Designing a minibinder against a ferritin-like domain-containing protein from Pseudomonadota

Target sequence: MLSHQPLAVALAILHIEWMIQAHYTESVRDNQNLDPQFKSLLKHHWMEEAQHARLDTLMVEALAEGLSPREIAETVDEYFQIGEMLDQGLAKQVKYGADSFTKATERNLSEWEHKQFMAVQHQANRWTYLGSGMTHPNFLATIDQLASEQRERIEEVAPAFC

Starting binder, 89 residues: HHDDDDDDDDDDADDFSKEFYKISKGIAKLNAEFAELAITKGSPSDVKKLIKQVIRLAAEALKVKNPIAKAFLIANLFILLFQLAKLIQ

In silico complex, binder last:
């Protein structure tokens, strides 16, 4: 038996879906210079992604039905724990990136330069993958439907990832 | 450090971590190649080659069973694709 809370998993996925949809809208929808194969791949997967976010919104609402305010708060606690796990993954991606960059350029960063590279790049990735989803208006509207206190919690946490 | 420590135990309680980090190493390599292309203003052919590598890795990420790990890795790869698309504008 899995110990995951289904609602917390659904929230994490909904966050990711709205974050990607926002980036897609800004970067791809009106981009006339896309490679035809790349555009076709994006069109195939992303024309249906608004349906996925909408369906997952309904799933979140269905899973939340009948939960107490305490159970909703515990769900948001687990959503934050999933976010911390993803943040650790982002930190490791930055470490792998620094190693790959050093090898490709044959330049060794000083300890201080390496530390600054890690901090700046990690914060940029936090914005892109965590902050942008936490602050997405459709995601927040869904959280607010569940409990306005939990929307407020997420809004208070989000600046750490911007 | 992690390749020395991670391969020695029977830790199957963290499938998310193992699959996540396997593909994350690939993403980090592609990000480094992207950064080099952005700095050197690589040719459109170089950019299209990298786009194909990103798509191939996305196909691998789609096979990930953990739904959170899969969704997040796919998001990483699509955002890199969006960045690459901007280079060829």
């Amino acid at each position: 038996m899995l110990s995951h809370q289904p609602l917390a998993v659904a929230l994490a996925i909904l966050h990711i879906e709205w974050m990607i949809q926002a980036h897609y809208t800004e970067s791809v929808r009106d981009n006339q210079n896309l490679d035809p194969q790349f555009k076709s791949l994006l069109k195939h997967h992303w024309m249906e992604e608004a349906q996925h976010a909408r369906l997952d919104t309904l799933m979140v609402e269905a899973l939340a039905e009948g939960l107490s305010p305490r159970e909703i708060a515990e769900t948001v606690d687990e959503y934050f724990q999933i976010g911390e796990m993803l943040d650790q993954g982002l930190a490791k991606q930055v470490k792998y990136g620094a190693d790959s960059f050093t090898k490709a350029t044959e330049r060794n960063l000083s300890e201080w330069e390496h530390k600054q590279f890690m901090a700046v790049q990690h914060q940029a990735n936090r914005w892109t993958y965590l902050g942008s989803g936490m602050t997405h208006p459709n995601f927040l509207a869904t959280i607010d439907q569940l409990a306005s206190e939990q929307r407020e919690r997420i809004e208070e946490v989000a600046p750490a990832f911007c | 450090h992690h390749d020395d420590d991670d391969d020695d135990d029977d830790d199957d309680a963290d499938d998310f971590s193992k699959e996540f980090y396997k593909i994350s190493k690939g993403i980090a390599k592609l990000n480094a190649e992207f950064a080099e292309l952005a700095i050197t203003k690589g040719s459109p052919s170089d950019v299209k080659k990298l786009i194909k590598q990103v798509i191939r890795l996305a196909a691998e990420a789609l096979k990930v069973k953990n739904p959170i790990a899969k969704a997040f890795l796919i998001a990483n790869l699509f955002i890199l694709l969006f960045q690459l698309a901007k280079l060829i504008q």

The site is mostly helical. Binder helix 3 lies along a largely nonpolar surface that includes target Ile16, Ile20, Phe38 and Tyr129, while binder helix 1 runs past target Gly89, Gln93, Tyr96 and Ser100. All structures and binding outcomes here are computed, and none is measured.

Each trial mutates the incumbent, the best design so far, and is judged against it.

Trial 1. What happens when binder Glu36 goes to Met and Leu81 to Tyr?

Prediction: The modelled interface deteriorates, and the starting design stays. Glu36 in helix 1 only grazes target Ala104, as Leu81 in helix 3 does target Phe38. The mutant cannot be placed reliably on the target, so its contacts offer no explanation.

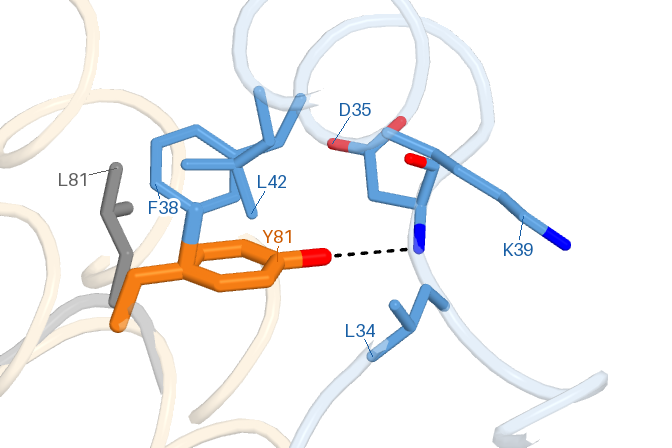
Leu81 to Tyr near target Leu34, Phe38 and Leu42, with the old side chain gray, the new one orange and target residues blue. The close-ups each come from a single predicted structure, whose polar contacts are dashed; only those that persist from model to model count as bonds in the text.

Trial 2. How does Ser24 to Met, in binder helix 1, fare?

Prediction: Computed binding is about the same, and Ser stays. Met gives up a hydrogen bond to target Gln93 but rests against both Gln93 and Gly89. Elsewhere, binder Asp15 gains contacts and binder Phe20 loses target Gly89, so gains and losses may cancel.

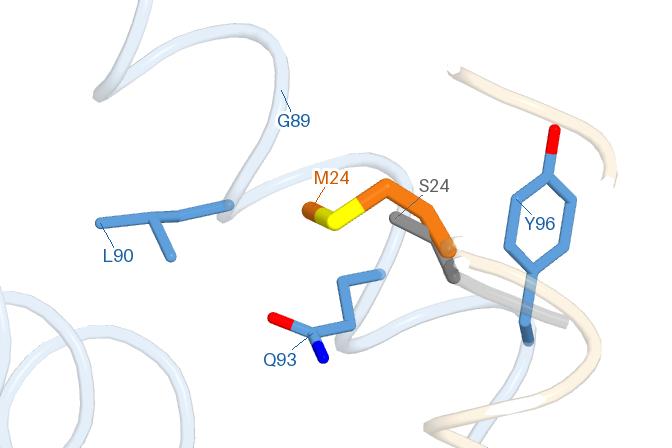
Ser24 to Met beside target Gly89, Leu90, Gln93 and Tyr96.

Trial 3. What follows from Ala71 to Ser and Ala85 to Leu in binder helix 3?

Prediction: The modelled interface holds level, and neither is kept. Position 71 still meets target Ile16, and position 85 target Phe38. Neither the added hydroxyl nor the larger side chain finds a new partner.

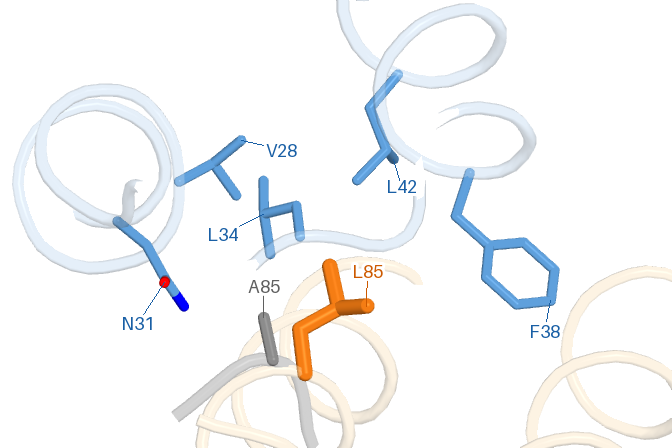
Ala85 to Leu near target Leu34, Phe38 and Leu42.

Trial 4. What do Tyr21 to Glu and Phe82 to Met do to the binder?

Prediction: The pair is predicted to boost binding and joins the incumbent. In helix 1, Tyr21 leans on target Lys92, whereas Glu hydrogen-bonds to target Tyr96. In helix 3, flexible Met keeps the ring's contacts with target His23, Tyr24, Val28 and Leu42, though not Ser27. Binder Ala35 and Ile39 also reach target Phe101. Either mutation could be responsible.

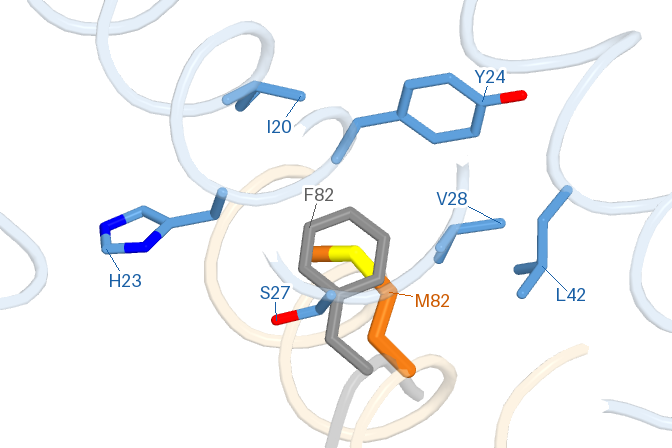
Phe82 to Met among target His23, Tyr24, Ser27, Val28 and Leu42.

Trial 5. What comes of Ala28 to Gly and Ala35 to Met in binder helix 1?

Prediction: The modelled interface improves, and both carry forward. Ala28 rests on target Tyr96, while Gly only skims that surface. Met35 keeps target Phe101 and extends to Phe117, aromatic partners that suit its nonpolar chain. Losing the methyl at 28 may also let the helix settle closer, as binder Ile27 now meets target Gln93, but the two effects cannot be separated.

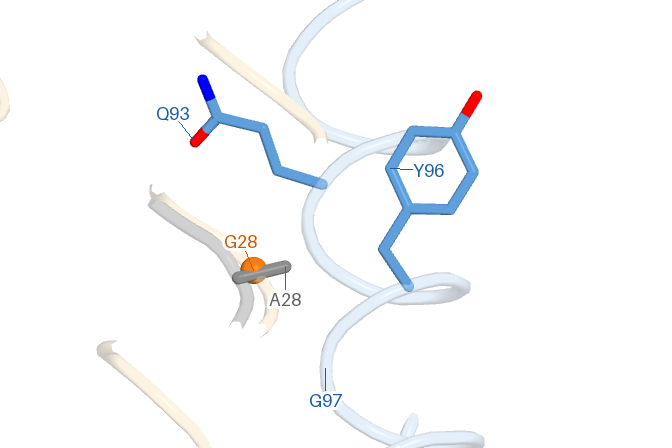
Ala28 to Gly opposite target Gln93, Tyr96 and Gly97.

Trial 6. How does the binder respond to Phe20 to Tyr and Asn66 to Met?

Prediction: There is a large predicted loss, and both are dropped. Phe20 in helix 1 lies against target Leu86 and Gly89; Tyr trades the Leu86 packing for a hydrogen bond to that residue's backbone. Binder Asn76 also loses its hydrogen bond to target Tyr129. Loop position 66 has no lasting contact either way. A poorly accommodated hydroxyl is one possible cause, a disturbed loop another.

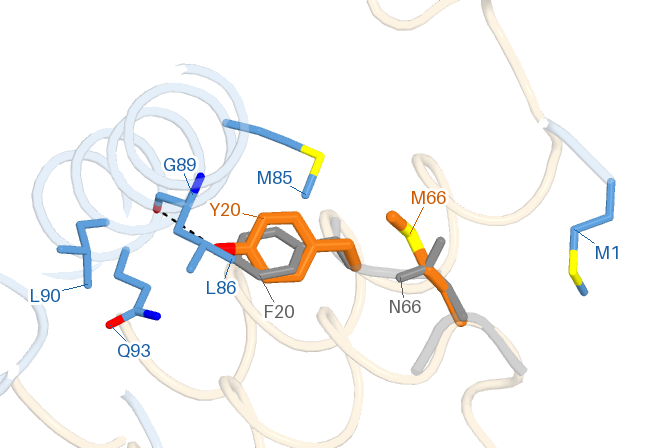
Phe20 to Tyr and Asn66 to Met, with target Met1, Leu86, Gly89 and Gln93.

Trial 7. What is the effect of Ile68 to Val in binder helix 3?

Prediction: Expected binding hardly moves, and Ile remains. The shorter Val keeps target Val9 and Ala12 but no longer reaches Ile82, suggesting that this contact adds little.

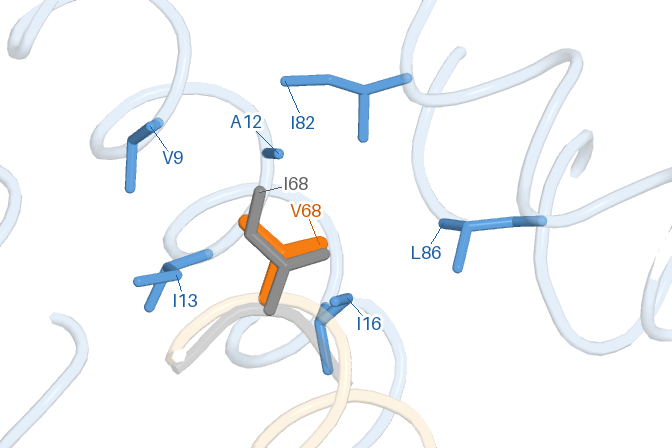
Ile68 to Val near target Val9, Ala12 and Ile82.

Trial 8. What about Lys25 to Phe and Lys29 to Ser in binder helix 1?

Prediction: The pair is computed to be neutral and is not adopted. Phe lies on target Tyr96 as Lys25 does, with no evident benefit from pairing rings. Position 29 only brushes target Ser100 in either form.

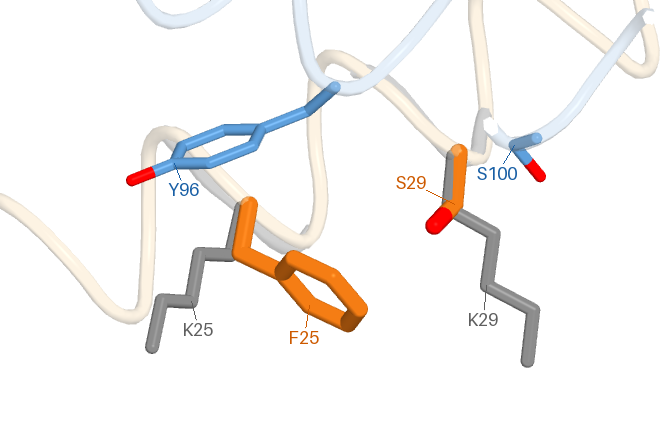
Lys25 to Phe and Lys29 to Ser beside target Tyr96 and Ser100.

Trial 9. Where do Phe16 to Tyr and Phe78 to Ile leave the binder?

Prediction: They are predicted to diminish binding, so the incumbent stands. Loop position 16 keeps target Met85. In helix 3, Phe78 spans target Ile20, Leu42 and His45, but Ile reaches only His45, and the hydrogen bond from binder Asn76 to target Tyr129 disappears. Lost nonpolar coverage is a plausible cause, though Tyr16 may contribute.

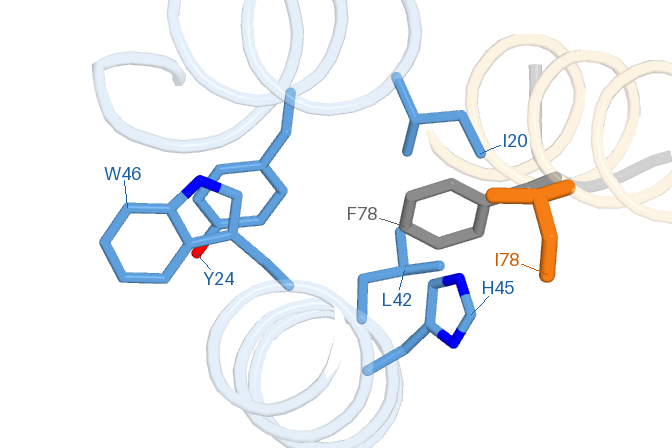
Phe78 to Ile among target Ile20, Leu42, His45 and Trp46.

Trial 10. What results from Ser24 to His and Ala32 to Val in binder helix 1?

Prediction: The modelled interface deteriorates sharply, and neither is retained. Position 24 loses its hydrogen bond to target Gln93 and meets Lys92 instead. Ala32 nestles against target Gly97, Ser100 and Phe101, whereas Val has just a backbone hydrogen bond with Ser100. Binder Met35 also loses target Phe101, suggesting that extra bulk at one or both sites displaces the helix.

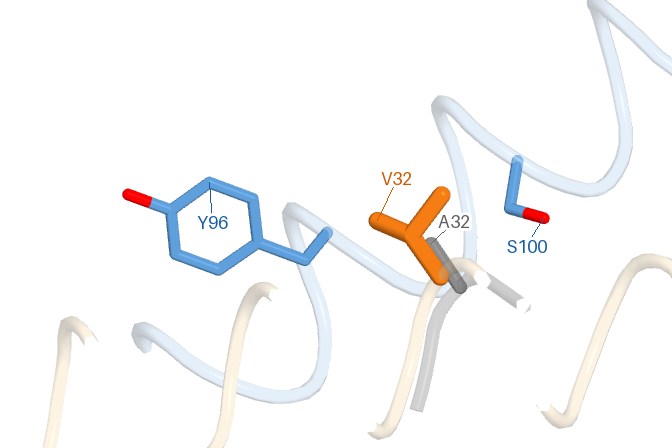
Ala32 to Val near target Tyr96 and Ser100, with the old binder overlaid on the new pose.

Trial 11. What happens when binder Asp7 goes to Thr and Asn76 to Gln?

Prediction: The combination is computed to be favorable and becomes the incumbent. Loop position 7 makes no persistent contact before or after. In helix 3, Gln76 keeps the hydrogen bond to target Gln93 and still touches Tyr129, but no longer hydrogen-bonds to it. Binder Phe78 gains target Trp46. The longer amide may let the helix sit better, though the contacts do not clearly explain the gain.

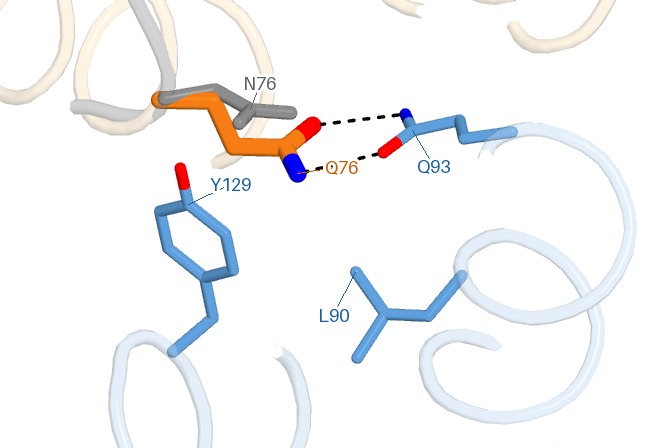
Asn76 to Gln beside target Leu90, Gln93 and Tyr129.

Trial 12. How does the binder fare with Glu21 to Lys and Asn66 to Asp?

Prediction: Modelled binding is essentially unchanged, and the incumbent stays. Lys forfeits Glu's salt bridge to target Lys92 and its hydrogen bond to Tyr96, while position 66 only grazes the start of the target chain. Those polar links may be worth little, or new contacts from binder Asp15 and Phe16 may compensate.

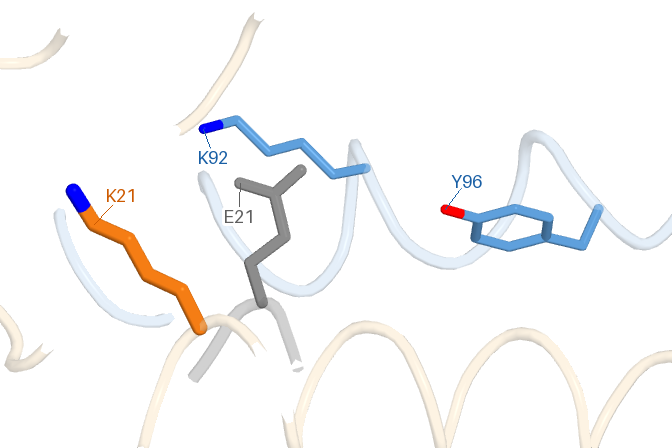
Glu21 to Lys near target Lys92 and Tyr96.

Trial 13. What do Glu21 to Gln and Phe78 to Glu do to the binder?

Prediction: Together they are predicted to impair binding and are discarded. Gln21 keeps the hydrogen bond to target Tyr96 but loses the salt bridge. Glu78 hydrogen-bonds to target His45, yet gives up Ile20 and Trp46 and sits near the like charge of target Glu49. Since trial 12 tolerates losing the salt bridge, position 78 is the likelier cause.

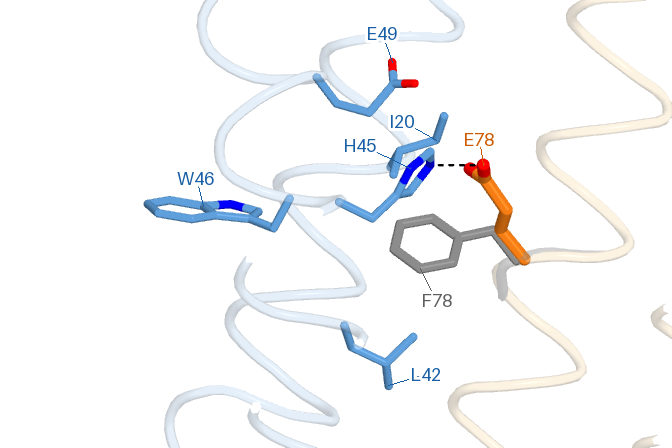
Phe78 to Glu among target Ile20, His45, Trp46 and Glu49.

Trial 14. What does binder Ser24 to Met do in the present incumbent?

Prediction: It brings a predicted gain and is kept. Met again lies across target Gly89 and Gln93, and now a backbone hydrogen bond with Gln93 replaces Ser's bond. Binder Lys29 and Ala32 gain target Tyr96, although binder Phe20 loses contacts and Glu21 a hydrogen bond. The same mutation is neutral in trial 2, so the intervening changes may position helix 1 to benefit from it.

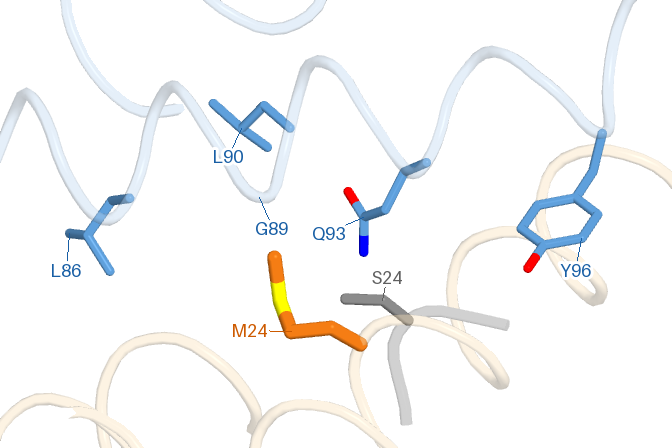
Ser24 to Met near target Leu86, Gly89, Gln93 and Tyr96.

Trial 15. What follows from binder Glu36 to Ile and Ile55 to Met?

Prediction: The modelled interface is about as good as before, and neither is adopted. In helix 1, position 36 exchanges target Ala104 for Phe101 and Thr105, while position 55 in helix 2 has no stable target partner either way. Other helix 1 contacts come and go, apparently in balance.

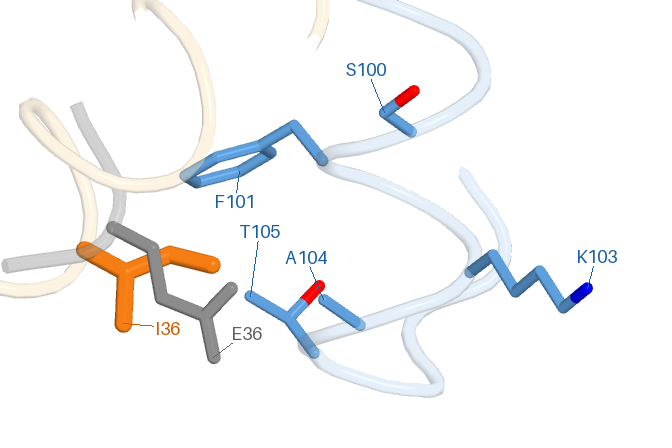
Glu36 to Ile beside target Phe101, Ala104 and Thr105.

The best design is the one from trial 14, carrying Asp7 to Thr, Tyr21 to Glu, Ser24 to Met, Ala28 to Gly, Ala35 to Met, Asn76 to Gln and Phe82 to Met. Its interface is confidently modelled, with a large predicted gain over the start.

Final binder: HHDDDDTDDDDDADDFSKEFEKIMKGIGKLNAEFMELAITKGSPSDVKKLIKQVIRLAAEALKVKNPIAKAFLIAQLFILLMQLAKLIQ

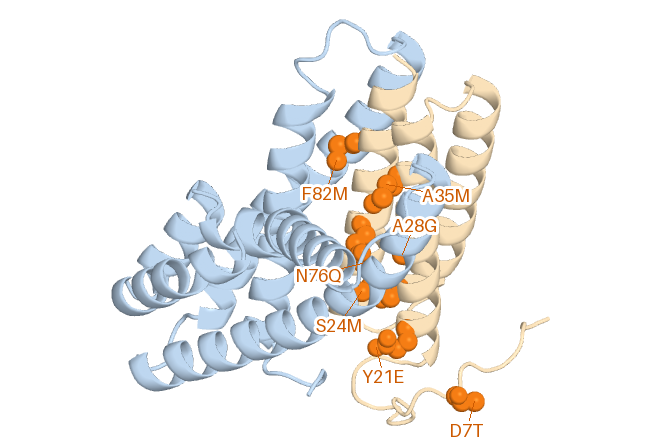
The final complex, with the target pale blue, the binder pale orange and side chains that differ from the start as orange spheres.

The predictions favor a binder that lays two helices along this target. On helix 3, nonpolar side chains carry most of the interface: Phe72 against target Ile16, Leu86 and Leu90, Phe78 against target Ile20 and His45, Ile79 against target Tyr129, and Met82 against target Tyr24 and Val28. Binder Gln76 adds an amide for target Gln93. Positions 72 and 79 are never varied, so their role rests on contacts alone.

On helix 1, the favored pattern is small residues at 28 and 32, facing the target around Gly97, flanked by flexible Met24 over target Gly89 and Gln93 and Met35 against target Phe101 and Phe117. Only Met24 shows a predicted gain in isolation, and that depends on the surrounding design.

The predictions argue against a smaller or acidic residue at binder position 78. They also disfavor the binder pairs Tyr20 with Met66, His24 with Val32, and Met36 with Tyr81, although none of these trials singles out one mutation as the cause.